Engineer: The target is a Roseibium transcription factor of the ArsR/SmtB metalloregulator family, and the binder is a 78-residue minibinder.

Target sequence: MCSATTEGLVPSEDERLATVYRALAHPARLAILRRLRSEPGACCGDIVKCLPLAQSTVSQHLQALKDAGLLMCQVKGRCCHYRVNEAGLQFARAASADFLDEIRIVDATGSSDKAITAVEQPPVCCPEGADP

Starting design: KLLIIIRILILAYIEGRLIDQKDALDHELERRREEAKKGGSPEIEEEIRQLQAQIQQIQSQINQVQALANIEIAKLSQ

In silico complex, binder last:
């Protein structure tokens, strides 16, 4: 088992943020987070019932989210009950805002002009009947 | 710094594709194991062996991509 020689230091905020971004970069993981927000304490088996994924795949996604600090697992009896880690979400929100503020376009003018990054999402009023 | 983040996200995309491929094979392996319970044959046993090998190979690729992503993440503390 590897000891503290590689991870004995507190990870930097950028390290933690990148780990969060990596964990969130899969649609199934976003779906899992939304599910656990509405059904805190669900087991892997409960989540598998709601997703078209093998149980081993759901476990792999859950582990990735847990390793990023976005989920907590509490063992109760025979299974692990997952819930969203609110402290992890608060870190992700704050660190992401700091990072995005740092990298917005301030090149020639030094102004914080967010409009230049403005391939922003269209308004999110998507009609439900728009797909065939 | 931004380039490092982009590389991490590309690796995460590759990892996600590999996970999806493994998921499909896990489903097929489950089906073949159910067939073997009903009446195994050398052909079914060979198919199970081949699926297990493919799943192991994909898992090894997932582990490698995860290790590469960890290396990129570690650059952010330097």
């Amino acid at each position: 088992m590897c000891s503290a020689t590689t991870e004995g230091l507190v990870p930097s905020e950028d390290e933690r943020l990148a780990t969060v971004y990596r964990a969130l970069a899969h649609p199934a993981r976003l779906a899992i987070l939304r599910r656990l927000r509405s059904e805190p304490g669900a087991c892997c088996g409960d989540i598998v019932k709601c997703l078209p994924l093998a149980q081993s795949t759901v476990s792999q996604h859950l582990q990735a989210l847990k390793d990023a600090g976005l989920l907590m697992c509490q063992v109760k009896g025979r299974c692990c009950h997952y819930r969203v880690n609110e402290a992890g979400l608060q870190f992700a929100r704050a660190a992401s805002a700091d990072f995005l503020d740092e990298i917005r376009i301030v090149d020639a003018t030094g102004s914080s002009d967010k409009a230049i990054t403005a391939v922003e999402q269209p308004p999110v009023c998507c009609p439900e009947g728009a797909d065939p | 710094k931004l380039l490092i983040i982009i590389r991490i996200l590309i690796l995460a995309y590759i990892e996600g594709r590999l996970i999806d491929q493994k998921d499909a094979l896990d489903h097929e392996l489950e089906r073949r194991r159910e067939e073997a319970k009903k009446g195994g044959s050398p052909e079914i046993e060979e198919e199970i062996r081949q699926l297990q090998a493919q799943i192991q190979q994909i898992q090894s690729q997932i582990n490698q991509v995860q290790a590469l992503a960890n290396i990129e993440i570690a650059k952010l503390s330097q």

Where is the site?

Analyst: It runs from a helical stretch of the target bearing D14, A18, Y21 and R22, with F99 and E102 alongside, past H26 and R29, to a loop and helix spanning P52 to H61. The binder's first helix follows that whole path, while its second meets the target from S12 to R22. All structures and changes in binding here are predicted, not measured.

Engineer: What happens with L to Y at position 2, I to H at 19 and H to F at 27?

Analyst: Predicted affinity decreases sharply, and no reliable pose emerges. In the starting design, L2 grazes target F99 and I103, I19 rests on target Q60 and H61, and H27 hydrogen-bonds to the backbone of target A54. Phenylalanine cannot make that side-chain bond, but any of the mutations could be responsible.

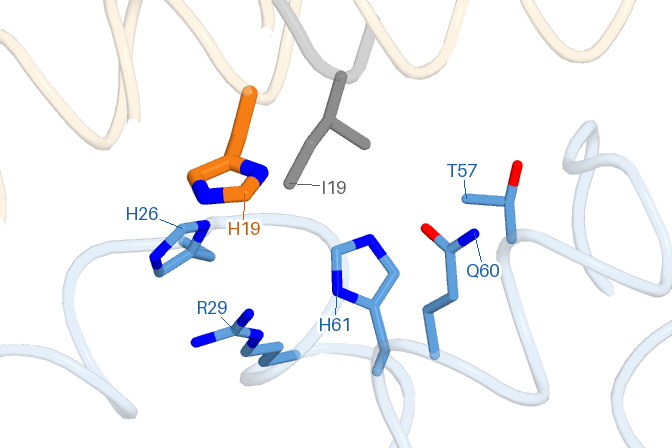
I to H at position 19 near target Q60 and H61, with the old side chain gray, the new one orange and target residues blue. Each close-up shows one of several predicted models, with close polar atoms joined by dashes; only those that persist from model to model count as bonds in the text.

Engineer: And K to F at position 1, L to W at 9 and H to I at 27?

Analyst: This mutant is strongly disfavored by the calculation and cannot be placed with confidence. Phenylalanine lacks the charge behind K1's salt bridges to target D14 and E102, and tryptophan adds bulk where L9 meets target Y21. Position 27 also loses its polar group, so the causes are entangled.

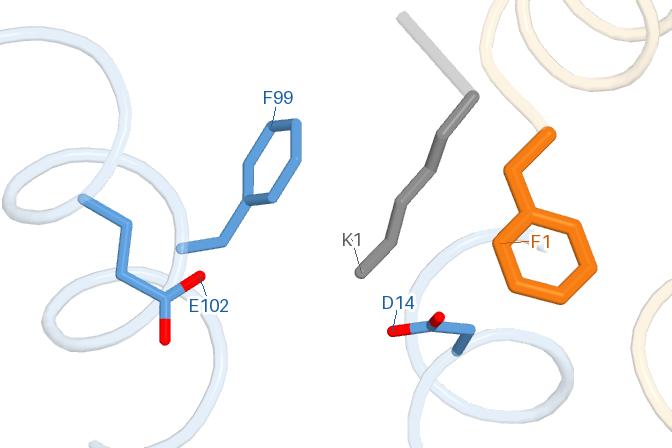
K to F at position 1, with target D14, F99 and E102.

Engineer: What about L to F at position 9 alone?

Analyst: It is predicted to bind worse. Phenylalanine lies against target Y21 as leucine does, and binder E15 even gains a salt bridge to target R22. The contacts don't explain the decline.

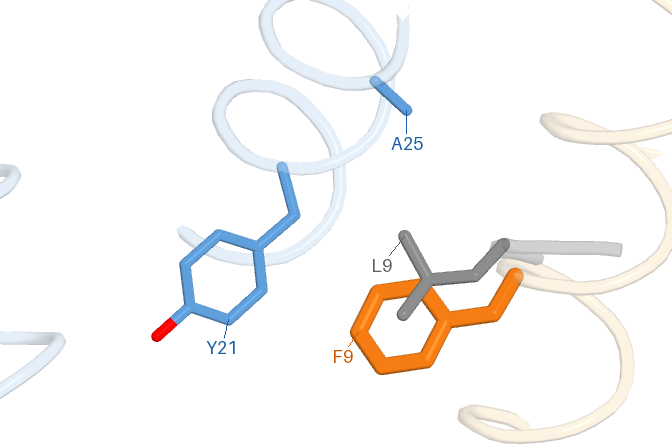
L to F at position 9, beside target Y21 and A25.

Engineer: How does the design respond to I to Y at position 5, D to E at 26 and N to D at 70?

Analyst: The modelled interface improves, making this the best design so far. Tyrosine keeps isoleucine's packing on target A18 and F99, reaches target Y21, and hydrogen-bonds to target D14, including its backbone. Binder E26 preserves the hydrogen bond to target S56, while D70 turns a hydrogen bond with target R22 into a salt bridge. The added packing and charge pairing could both help, though the credit cannot be divided.

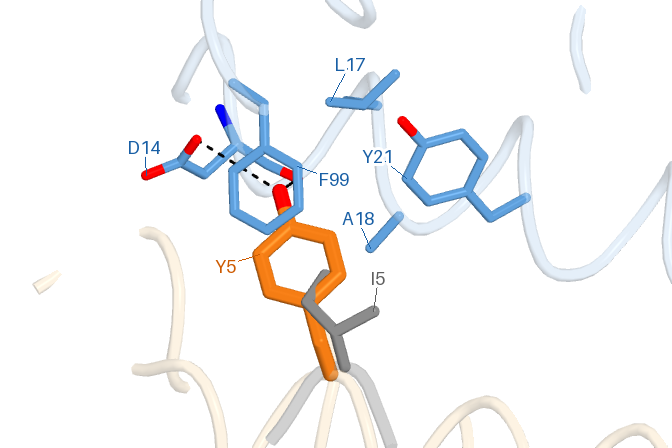
I to Y at position 5, among target D14, A18, Y21 and F99.

Engineer: Building on that, what does Q to N at position 66 do?

Analyst: Predicted affinity is essentially unchanged, so glutamine stays. It only brushes target R22 and Q60, whereas asparagine hydrogen-bonds to that arginine, and binder E26 picks up packing on target A54. Extra contacts need not bring a predicted gain.

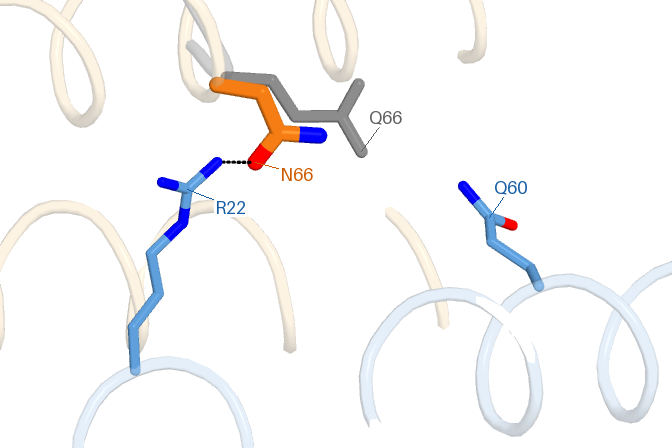
Q to N at position 66, near target R22 and Q60.

Engineer: Suppose we take K to Q at position 1, A to G at 12 and D to S at 23.

Analyst: The modelled interface deteriorates badly, leaving no trustworthy pose. Binder D23 ordinarily packs on target L53 and T57 and hydrogen-bonds to T57 and the A54 backbone, which serine may be too short to do. The mutant also removes K1's charge and the A12 methyl that meets target R22.

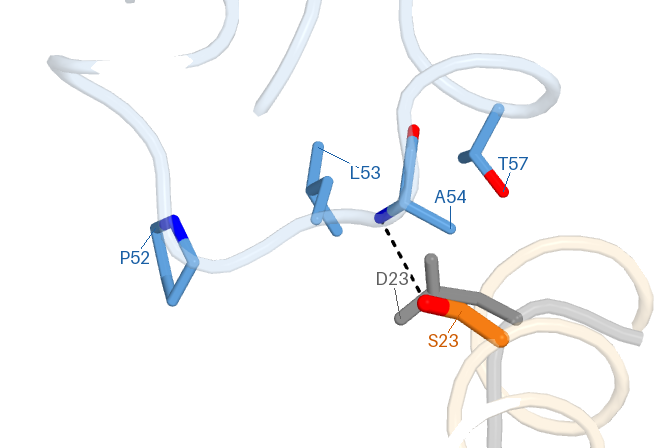
D to S at position 23, with target L53, A54 and T57.

Engineer: What comes of E to F at position 15?

Analyst: That mutation alone is heavily disfavored by the calculation, with no dependable pose. In the best design so far, binder E15 forms salt bridges with target R22 and R29. An uncharged ring cannot replace them, which suggests that this basic patch wants an acidic partner.

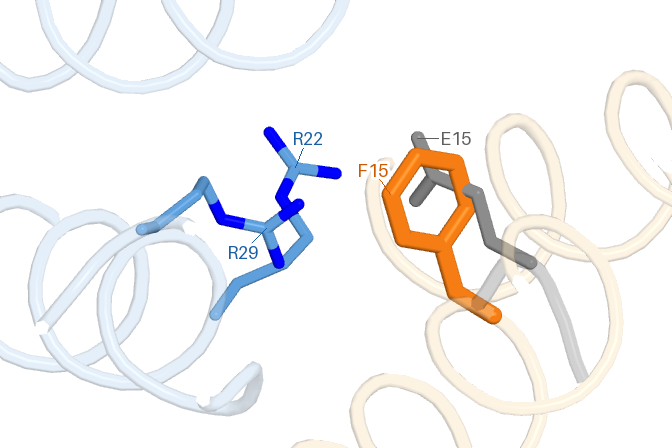
E to F at position 15, with target R22 and R29.

Engineer: And I to K at position 8, I to A at 19 and A to I at 69?

Analyst: The mutant is predicted to bind far worse, and its placement is uncertain. Binder I8 lies lightly against target A18 and R22, so lysine could put like charges together. Alanine offers less surface than I19 to target Q60 and H61, while isoleucine might crowd target R22 where A69 packs. These possibilities cannot be separated.

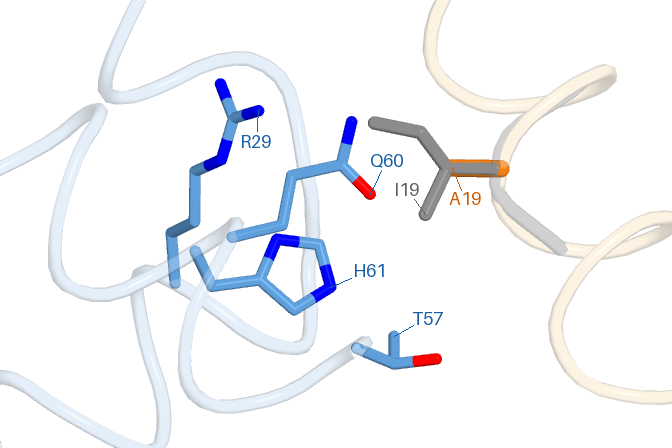
I to A at position 19 near target Q60 and H61, with the mutant laid onto the earlier design's pose.

Engineer: How does A to G at position 69 fare?

Analyst: Predicted affinity increases, and this becomes the best design so far. Alanine presses on target R22, while glycine hardly reaches it. Removing the methyl may give the arginine more room, although the contacts alone don't establish why less packing helps.

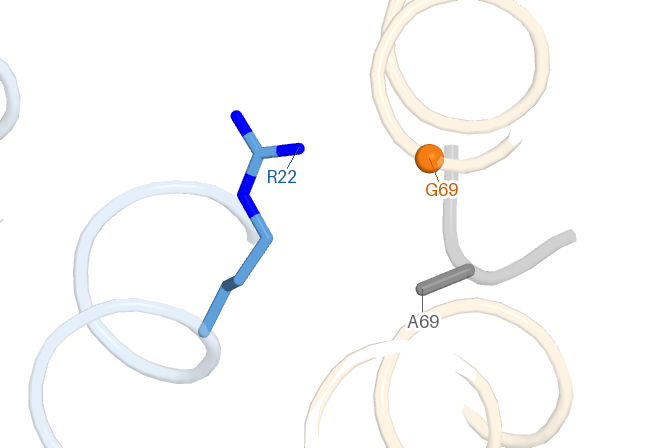
A to G at position 69, beside target R22.

Engineer: From there, what about I to V at position 8, H to Q at 27 and I to T at 62?

Analyst: The calculation favors this mutant, so all these mutations carry forward. Binder H27, which by now packs on target L53, gives way to a glutamine that hydrogen-bonds to the backbone of target P52. A flexible amide suits an exposed loop carbonyl. Binder E26 also gains a hydrogen bond to target T57. Positions 8 and 62 still touch the target only lightly, and no mutation's share is isolated.

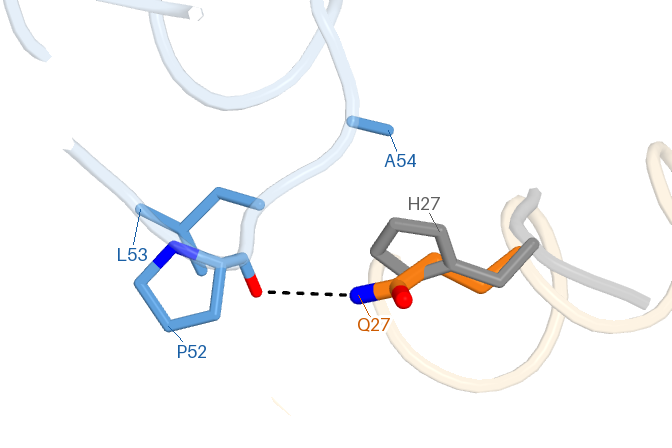
H to Q at position 27, by target P52, L53 and A54.

Engineer: What follows from K to R at position 1, V to W at 8 and L to K at 76?

Analyst: A steep decrease in predicted affinity, with no convincing pose. Arginine retains K1's charge, but tryptophan is much larger than V8 near target A18 and R22. Binder L76 packs on target D14 and E15, and lysine may fit less well despite its complementary charge. The culprit is unclear.

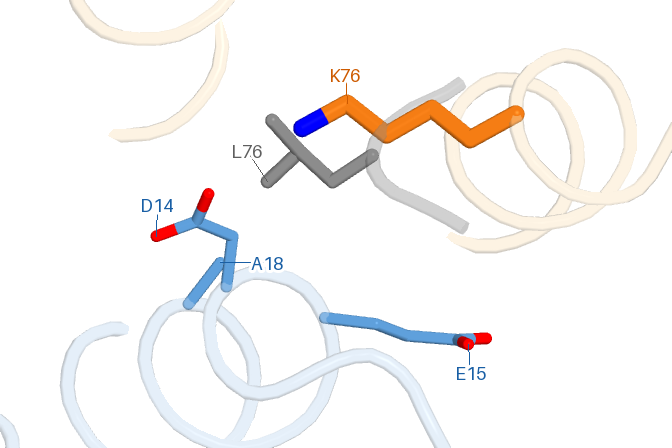
L to K at position 76 near target D14 and E15, with the mutant laid onto the earlier design's pose.

Engineer: And E to L at position 15, K to Q at 22 and E to D at 26?

Analyst: Here the modelled interface deteriorates. Binder position 15 loses its salt bridge to target R29, and position 22 its hydrogen bond to target Q60. The shorter D26 keeps its bond to target S56 but not T57, and binder I19 stops packing on target Q60. Together these losses plausibly account for the result.

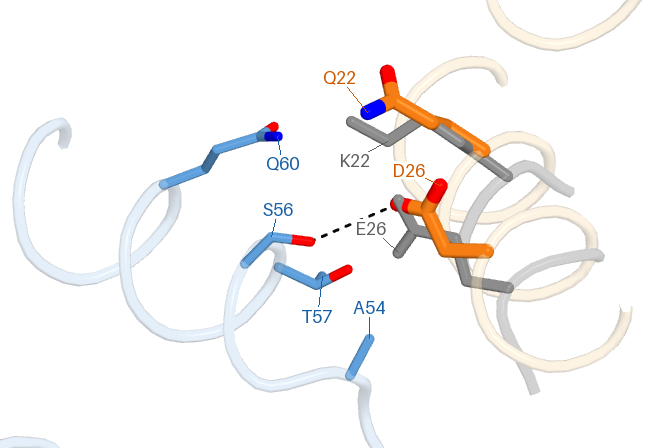
E to D at position 26 and K to Q at 22, with target S56, T57 and Q60.

Engineer: What does Y to S at position 5 do?

Analyst: It is predicted to bind much worse. Tyrosine packs among target D14, L17, A18, Y21 and F99 and hydrogen-bonds to D14, whereas serine holds no stable contact. Binder K1 also loses its packing on target D14 and its salt bridge to target E102. A hydroxyl seems of little use without the ring that positions it and fills the space.

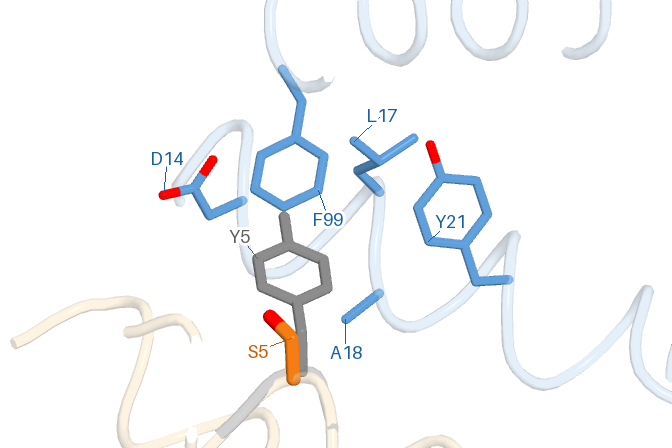
Y to S at position 5, among target D14, L17, A18, Y21 and F99.

Engineer: What about A to V at position 12?

Analyst: Predicted affinity decreases greatly. Valine keeps alanine's packing on target R22 and adds target A25, and binder S77 gains a hydrogen bond to target E15. However, binder Y5 loses packing on target D14 and L17, and L9 comes away from target Y21. The branched side chain probably props the helix away from the surface.

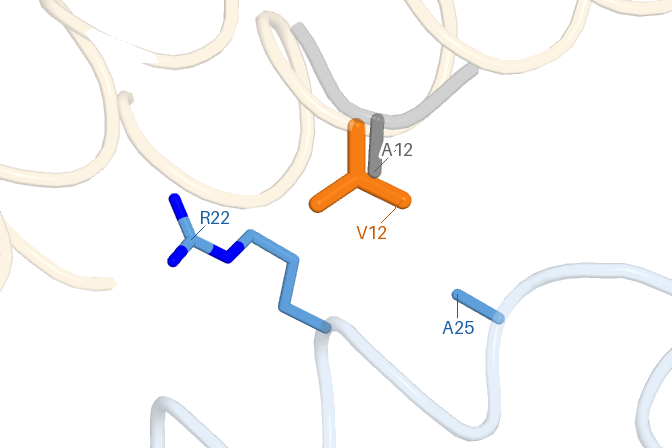
A to V at position 12, with target R22 and A25.

Engineer: And A to L at position 12, T to V at 62 and I to A at 73?

Analyst: The calculation strongly disfavors the combination and finds no credible pose. Leucine could crowd target R22, as valine seems to, while alanine trims the I73 side chain that covers target E15 and A18. Binder T62 only skims target Q60, though its mutation cannot be ruled out.

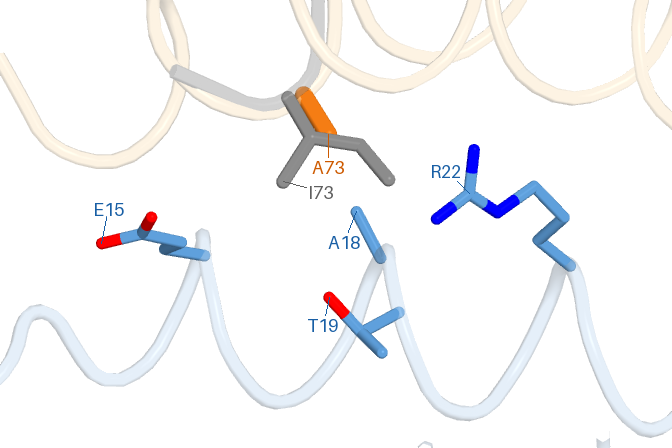
I to A at position 73 near target E15 and A18, with the mutant laid onto the earlier design's pose.

Engineer: How about I to D at position 19, D to N at 20 and T to Y at 62?

Analyst: This is predicted to bind far worse, with no settled placement. Aspartate puts charge where I19 packs on target Q60, and tyrosine adds bulk near that same glutamine. Asparagine may alter D20's hydrogen bond to target H26. Any of these could contribute.

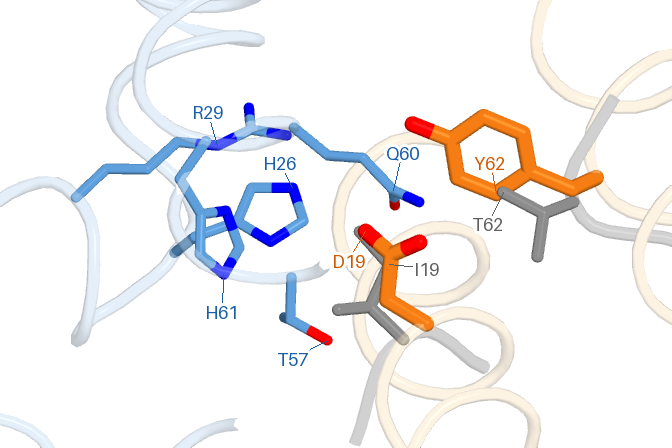
I to D at position 19 and T to Y at 62, with target H26, Q60 and H61.

Engineer: Which design comes out best overall?

Analyst: The one carrying Y5, V8, E26, Q27, T62, G69 and D70. It is predicted to bind far better than the start, with a confidently modelled interface.

Final design: KLLIYIRVLILAYIEGRLIDQKDALEQELERRREEAKKGGSPEIEEEIRQLQAQIQQIQSQTNQVQALGDIEIAKLSQ

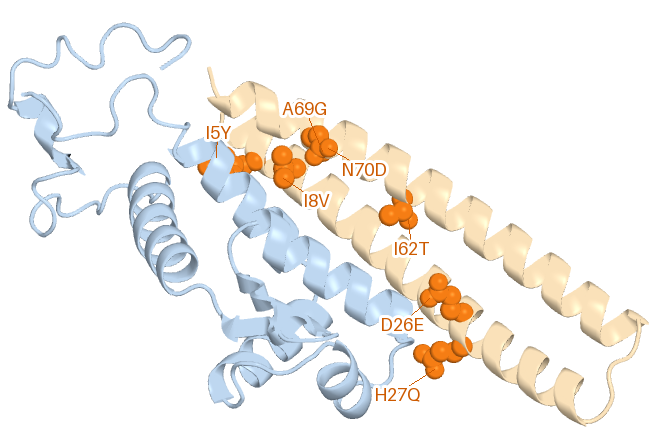
The final complex, with the target pale blue, the binder pale orange and side chains that differ from the start as orange spheres.

Engineer: So what does this target want from a binder?

Analyst: The predictions favor tyrosine at binder position 5, packing among target A18, Y21 and F99 while hydrogen-bonding to D14. They favor an acid at 15 facing target R29, leucine over phenylalanine at 9, and small residues beside target R22, namely alanine at 12 and glycine at 69.

Other preferences are less certain, because they come from combined mutations. Binder K1 pairs with target D14 and E102, and D70 with target R22. Binder D20, K22, D23, E26 and Q27 supply hydrogen bonds to target H26 and the region from P52 to Q60, while I19, I73 and L76 provide nonpolar packing.

The calculations argue against shrinking the tyrosine at 5, replacing the acid at 15 with a hydrophobic residue, or adding bulk at 12, where a new local contact comes with lost packing further along the helix.